A proline flanked by two cysteines sits in a loop of diphthamide biosynthesis protein 3, and the antibody Fv in this run started out with both of its variable domains against that loop. Every structure and binding outcome here came from computer prediction, and none was measured in an experiment.

The target: MAVFHDEVEIEDFEYDAESGTYSYPCPCGDRFLITREDLENGEEVATCPSCSLILRVIYDQEQFMRDEVIAEPVANKELVKC

The starting Fv: VH: QVQLQESGPGLVKPSETLSLTCTVSGFIDSSYQFHWVRQAPGKGLEWLGVINYRGRAYYNTPFTSRLTISVDTSKNQFSLKLSSVTAADTAVYYCARVENNREVHWGQGTLVTVSS VL: EIVLTQSPDFQSVTPKEKVTITCRASQSVGSSLHWYQQKPDQSPKLLIKHASTLESGIPSRFSGSGSGTDFTLTINSLEAEDAATYYCQQTYSLPQTFGQGTKLEIK

Folding the sequences together gives this model.
Amino acid sequence: MAVFHDEVEIEDFEYDAESGTYSYPCPCGDRFLITREDLENGEEVATCPSCSLILRVIYDQEQFMRDEVIAEPVANKELVKC
Amino acid sequence: QVQLQESGPGLVKPSETLSLTCTVSGFIDSSYQFHWVRQAPGKGLEWLGVINYRGRAYYNTPFTSRLTISVDTSKNQFSLKLSSVTAADTAVYYCARVENNREVHWGQGTLVTVSS
Amino acid sequence: EIVLTQSPDFQSVTPKEKVTITCRASQSVGSSLHWYQQKPDQSPKLLIKHASTLESGIPSRFSGSGSGTDFTLTINSLEAEDAATYYCQQTYSLPQTFGQGTKLEIK
């Protein structure tokens, strides 16, 4: 059984669009990480690269499902405006 | 550079609550973790707990029933309250701020003596 | 809780000699072990972070090594100003813990 340090809503994470990575500060001085791809695959655990602590990530999985990407077709209108 | 300064009473009576405030010369934001550490005279360092900018705290196990750490971002302060003190709680109390890439800034420390 | 045991507790050393201080963890901490120097009536000062990374502004005579459970702080040519108490700290698990300290004196 995993013991989470905390449970944190994804909206409280900092997002870096270039890497596709959500992060949240860790007591060890590093950051908990979870990627957008991880969330799209249903992952709920953010991990710290420097220590053993983990977070449970609270988010709406339907917002991150791959089927939701199809509902916002990139080929539709937004690419043309660029 | 950021500076941290501990403040509070230097003398506390047994069974009362020890209360300290750490004032930070910079903004408290999502990058930082704030720690309290103490050191009894002639002894080693003892980690007490940590709090983040959202007020999420974790306490060292012996202190979970007596220790409260809090943060007030509007005043750039975080605080420690330790209830039911005894002579064993006499120590220099340090606050510290930990940043990304583990940059650590310590306060100068403040001695708190628990005595009748 | 992860217990850190330092060795020795105390050492009296001649200037310009090499000094080695060890820290052993009761279970693996990976590389999440840090070294501090503390002089009397002063706050702890970070020397080495993540086992081996020298903190900015720290003289190069200080170095750290190790991973897992066995860690070493080395001072390659001791100077008089290095007389202090040295602590290791692990940040791998909560609660964070410190070693008991190693007091270093100059002969």

Binder residues carry the prefix VH or VL, and unprefixed residues belong to the target. Numbering runs sequentially along each chain and follows no antibody scheme.

That proline, Pro27, began surrounded by VH Gln33, VH Val50, VL Leu94 and VL Gln96. Nearby, CDR-H2 reached the acidic Asp6 and Asp12, while the light chain met a second loop running from Ser50 to Leu53. Each variant was built on the best design so far, the incumbent, and compared with it.

Modeling suggested that, upon VH R56Q, the binder lost affinity for the target. This CDR-H2 arginine had formed a salt bridge with Asp6, which a neutral glutamine cannot do. The missing charge was a likely cause, although the variant could not be placed reliably on the target. The starting design remained the incumbent.

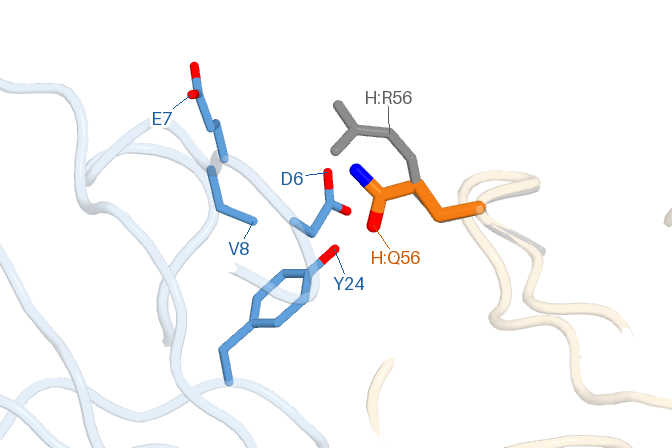
VH R56Q is overlaid on the earlier pose, with the old side chain in gray, the new one in orange and target residues Asp6, Glu7, Val8 and Tyr24 in blue. Each close-up shows one of several predicted models, with close polar atoms joined by dashes; the discussion ignores those that don't recur across predictions.

Given VH Q33R and VH N101P, the binder was predicted to bind far less readily. In CDR-H1, VH Gln33 had hydrogen-bonded to the backbone of Pro25 and rested against Cys26 and Pro27, while VH Asn101 in CDR-H3 only grazed Gly29. No dependable pose emerged. Arginine may have crowded the proline loop, or the new proline may have distorted CDR-H3, and both edits were dropped.

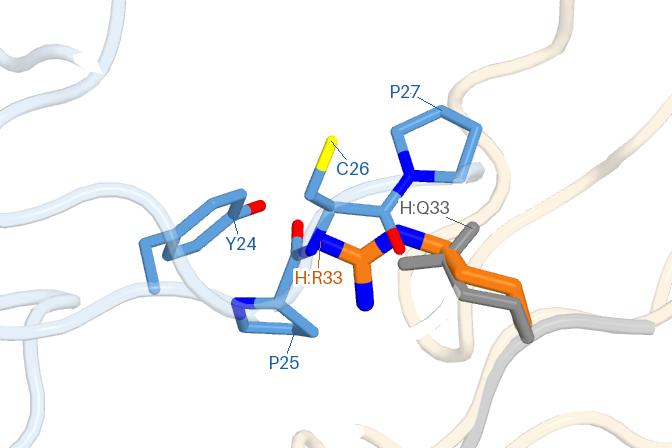
VH Q33R is overlaid on the earlier pose beside Tyr24, Pro25, Cys26 and Pro27.

The VH R102Y variant was built from the incumbent and came out as the stronger predicted binder. This CDR-H3 position traded a hydrogen bond to the backbone of Cys28 for a backbone-to-backbone bond with Gly29, and VH Asn100 lost its hydrogen bond to Arg31. Since the new bond used no side-chain atoms, tyrosine may have helped by changing how the loop settled. The variant became the incumbent.

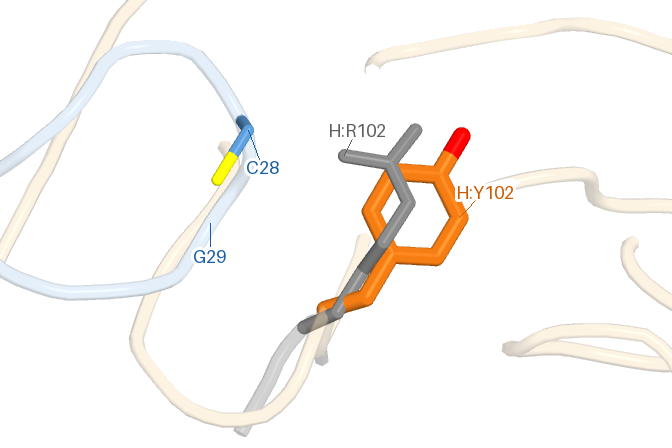
VH R102Y is shown with Cys28 and Gly29.

VH N52W appeared to leave computed affinity far lower. The small CDR-H2 asparagine had made a hydrogen bond to Tyr24. Tryptophan probably could neither reproduce that bond nor fit the same space, though the resulting complex was too uncertain to show this. The asparagine stayed.

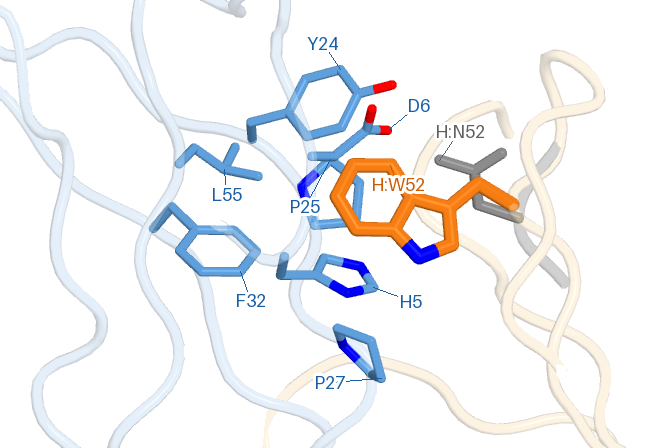
VH N52W is shown among target residues including Tyr24, Pro25 and Pro27.

With VH Q33T in place, predicted binding rose. Threonine gave up the glutamine's hydrogen bond to Pro25 and its contact with Cys26, but still lay against both prolines. Elsewhere, VH His35 gained contact with Pro27, the backbone of VH Ser30 bonded to Arg31, and VH Tyr53 bonded to the backbone of Asp12, while VH Arg56 lost a hydrogen bond to the backbone of His5. The shorter side chain plausibly let its neighbors draw closer to the target. This edit was carried forward with VH R102Y.

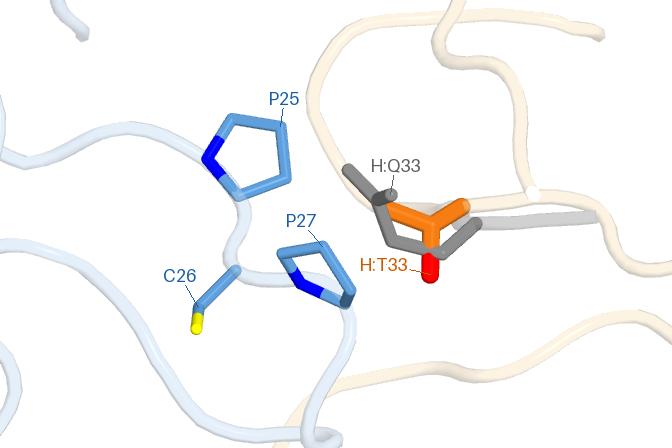
VH Q33T is shown with Pro25, Cys26 and Pro27.

Modeling suggested that VH Y32I and VH H35I together cost the binder much of its affinity. In CDR-H1, the tyrosine had just brushed Pro25 and the histidine had leaned on Pro27. Neither isoleucine held a consistent contact, and VH Thr33 came away from both prolines. A looser hold on this loop probably explained the fall, but neither edit could be blamed alone. The incumbent stood.

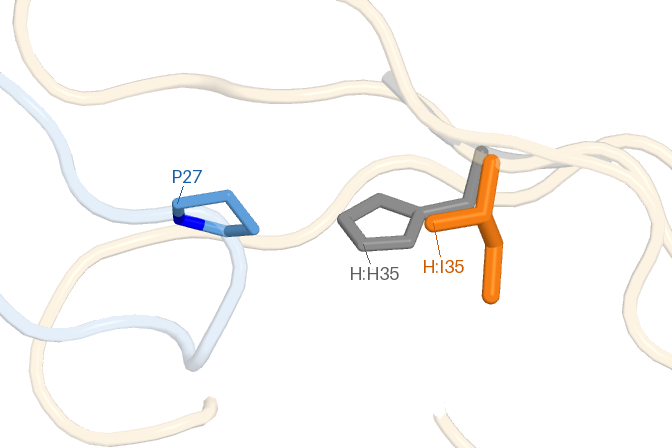
VH H35I is shown with Pro27.

Carrying VH Y32S and VH Y102R, the binder was expected to engage the target far less readily. These edits removed the ring near Pro25 and restored arginine where tyrosine had bonded to Gly29, and they yielded no trustworthy pose. The result agreed with the earlier preference for VH Tyr102, although the serine may also have contributed. Neither edit was kept.

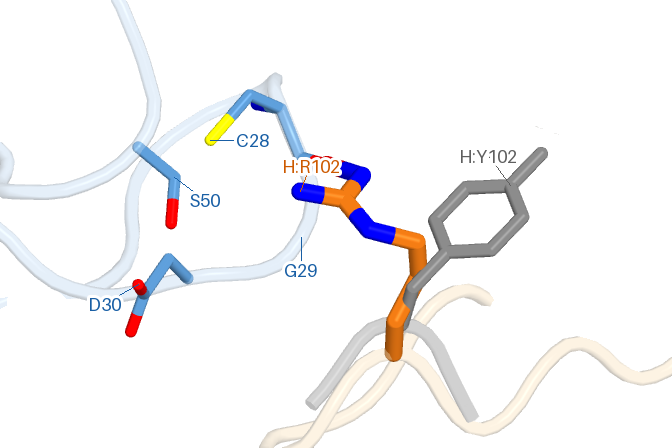
VH Y102R is shown with Cys28, Gly29, Asp30 and Ser50.

The variant combining VH H35Y and VH V50Y was, by prediction, a much weaker binder than the incumbent. Both original residues touched Pro27, one from CDR-H1 and the other from CDR-H2. Two tyrosines may have overfilled the space around the proline, but their contacts could not be established. The pair was discarded.

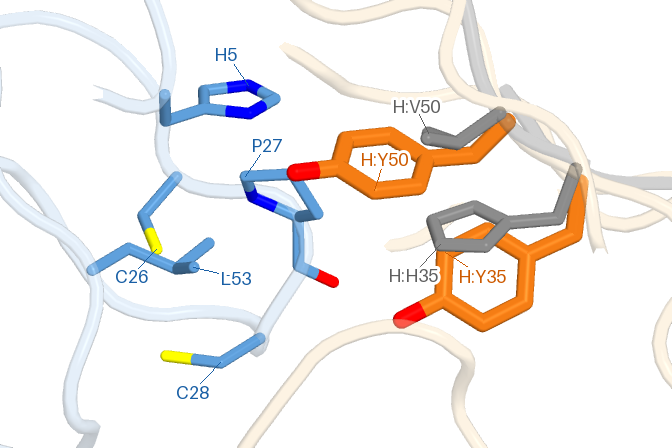
VH V50Y and VH H35Y are overlaid on the earlier pose near His5, Cys26, Pro27, Cys28 and Leu53.

VL Y92L seemed to leave modeled affinity far lower. Leucine preserved this CDR-L3 position's contacts with Cys51 and Ser52, including the backbone hydrogen bonding to Ser52, so those contacts did not explain the loss. The pose did shift, which suggested that the flat tyrosine ring helped orient the binder. The tyrosine was retained.

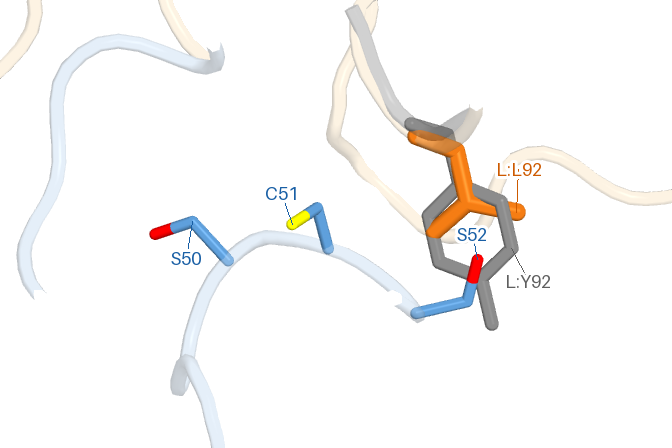
VL Y92L is shown with Ser50, Cys51 and Ser52.

With VH Y53Q in place, computed binding fell. The CDR-H2 tyrosine had bonded to the backbone of Asp12 and pressed against Pro25. Glutamine lost the bond and only skimmed the proline, and VH Thr33 lost touch with Pro25 too. Aromatic faces pair well with proline rings, so removing one may have loosened this patch. The incumbent was unchanged.

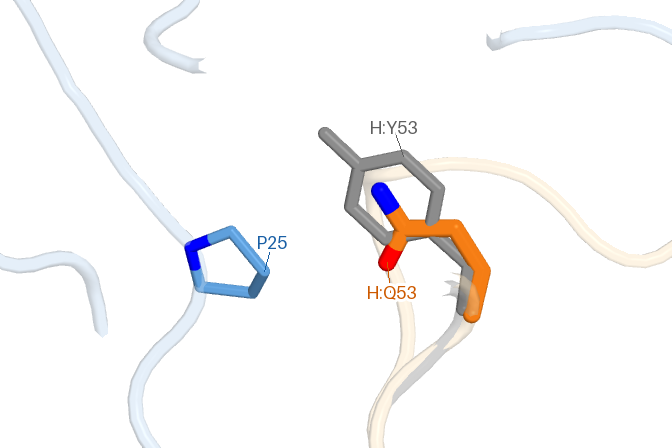
VH Y53Q is shown beside Pro25, with the old binder overlaid on the new pose.

Modeling suggested that, upon VH Y53W and VH R54K, the binder gained a great deal of affinity. Tryptophan gave up the hydrogen bond to Asp12 but spread across Tyr24 as well as Pro25. Next to it, lysine kept the arginine's salt bridge with Asp12 and relinquished its contact with Tyr24. The broader ring may have covered this surface better while lysine made room, but neither edit was tested alone. Both entered the incumbent.

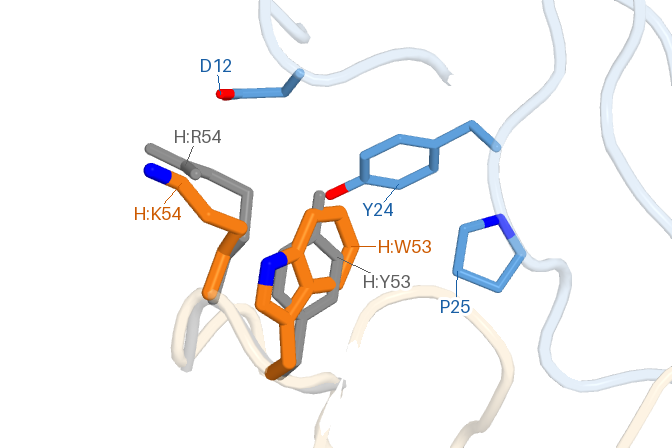
VH Y53W and VH R54K are shown with Asp12, Tyr24 and Pro25.

After VH Y102I and VL L94Y, the binder was predicted to bind much less readily. VH Tyr102 had made its backbone bond with Gly29, and VL Leu94 in CDR-L3 had nestled against Pro27 and Leu53. The variant's placement was unresolved. Branching near the backbone might have disturbed CDR-H3, or the new ring might have crowded Pro27, and both edits were set aside.

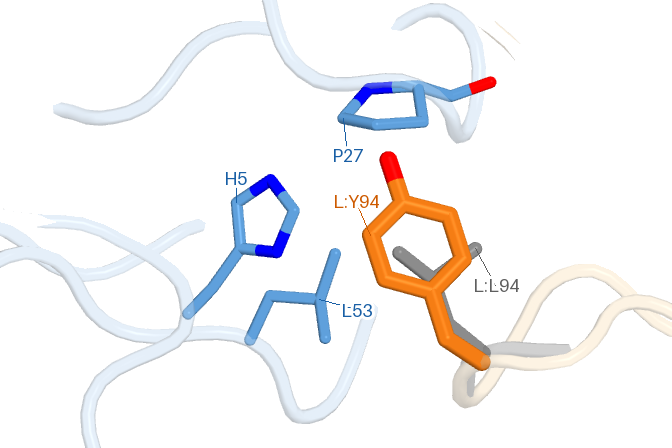
VL L94Y is overlaid on the earlier pose near His5, Pro27 and Leu53.

Built from the same incumbent, the VH V50H variant was by far the weaker binder in the predictions. Valine had offered Pro27 a compact, nonpolar surface, whereas histidine is larger and more polar. No convincing pose was found, but this result and the earlier pair containing VH V50Y were both consistent with a tight space. Valine stayed.

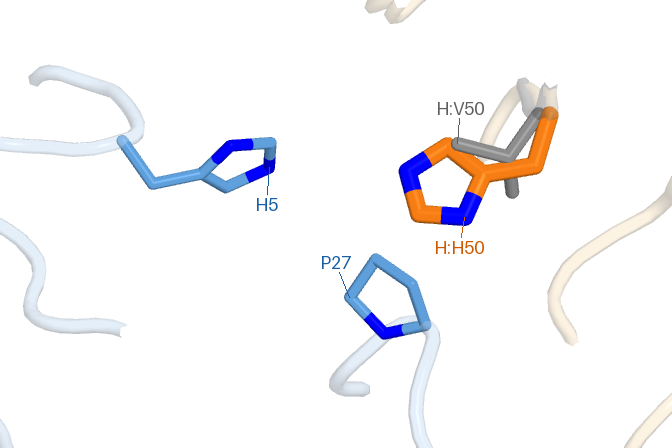
VH V50H is overlaid on the earlier pose near His5 and Pro27.

The reversion VH T33Q appeared to leave predicted affinity far lower. Glutamine recovered its hydrogen bond to the backbone of Pro25 and its contact with Cys26, yet VH His35 parted from Pro27 and VH Ser30 lost a hydrogen bond to Glu14. As before, the longer side chain seemed to make its own bond at its neighbors' expense. Threonine was kept.

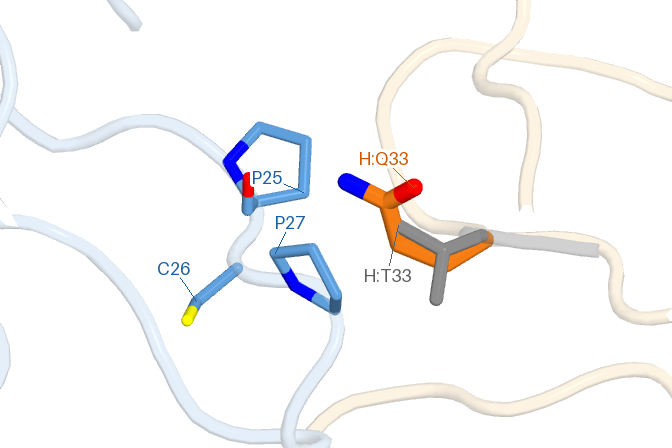
VH T33Q is shown with Pro25, Cys26 and Pro27.

With VL L94G in place, modeled binding fell sharply. Glycine has no side chain to replace the leucine's hydrophobic contact with Pro27 and Leu53, and it may also have made CDR-L3 more flexible. The variant had no reliable pose and was dropped. Considered alongside the pair containing VL L94Y, it suggested that this space suited a medium-sized side chain.

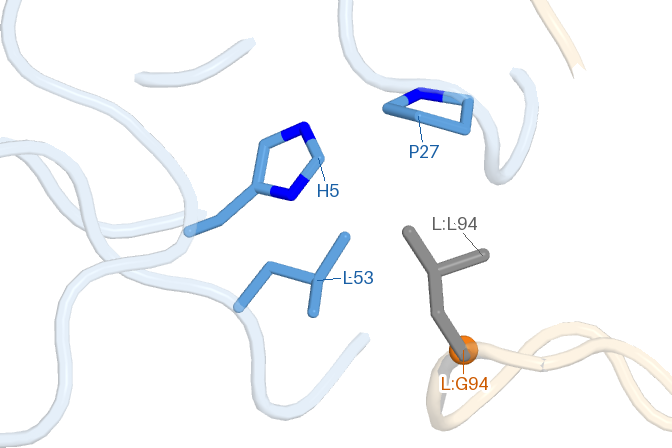
VL L94G is overlaid on the earlier pose near His5, Pro27 and Leu53.

The best design overall carried VH Q33T, VH Y53W, VH R54K and VH R102Y. It was predicted to bind far better than the starting Fv, and its interface was modeled with confidence.

Its sequence: VH: QVQLQESGPGLVKPSETLSLTCTVSGFIDSSYTFHWVRQAPGKGLEWLGVINWKGRAYYNTPFTSRLTISVDTSKNQFSLKLSSVTAADTAVYYCARVENNYEVHWGQGTLVTVSS VL: EIVLTQSPDFQSVTPKEKVTITCRASQSVGSSLHWYQQKPDQSPKLLIKHASTLESGIPSRFSGSGSGTDFTLTINSLEAEDAATYYCQQTYSLPQTFGQGTKLEIK

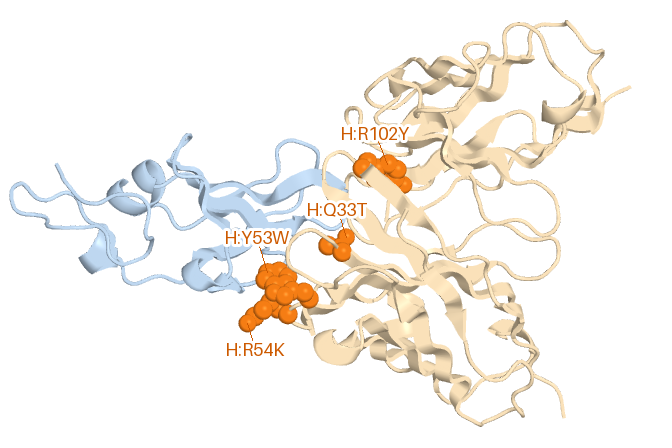
The whole final complex is shown with the target in pale blue, the binder in pale orange and the side chains that differ from the start as orange spheres.

Above all, the predictions favored a close fit around Pro27, built from a short VH Thr33, the ring of VH His35, a compact VH Val50 and a medium-sized hydrophobic VL Leu94, with VL Gln96 bonding to the proline's backbone. Beside that cluster, they favored an aromatic at VH 53 over Tyr24 and Pro25, best as tryptophan paired with VH Lys54, and a small hydrogen-bonding residue at VH 52. Positive charges at VH 54 and VH 56 matched Asp12 and Asp6. Tyrosine was preferred at VH 102 and VL 92, even though both made their hydrogen bonds through the backbone.

The changes to avoid, on the same predictions, were adding bulk around Pro27 or at VH 52, stripping the side chain from VL 94, neutralizing VH 56, and removing the rings at VH 53 or VL 92. At VH 33, they favored a side chain that left room for its neighbors over a longer one with a hydrogen bond of its own.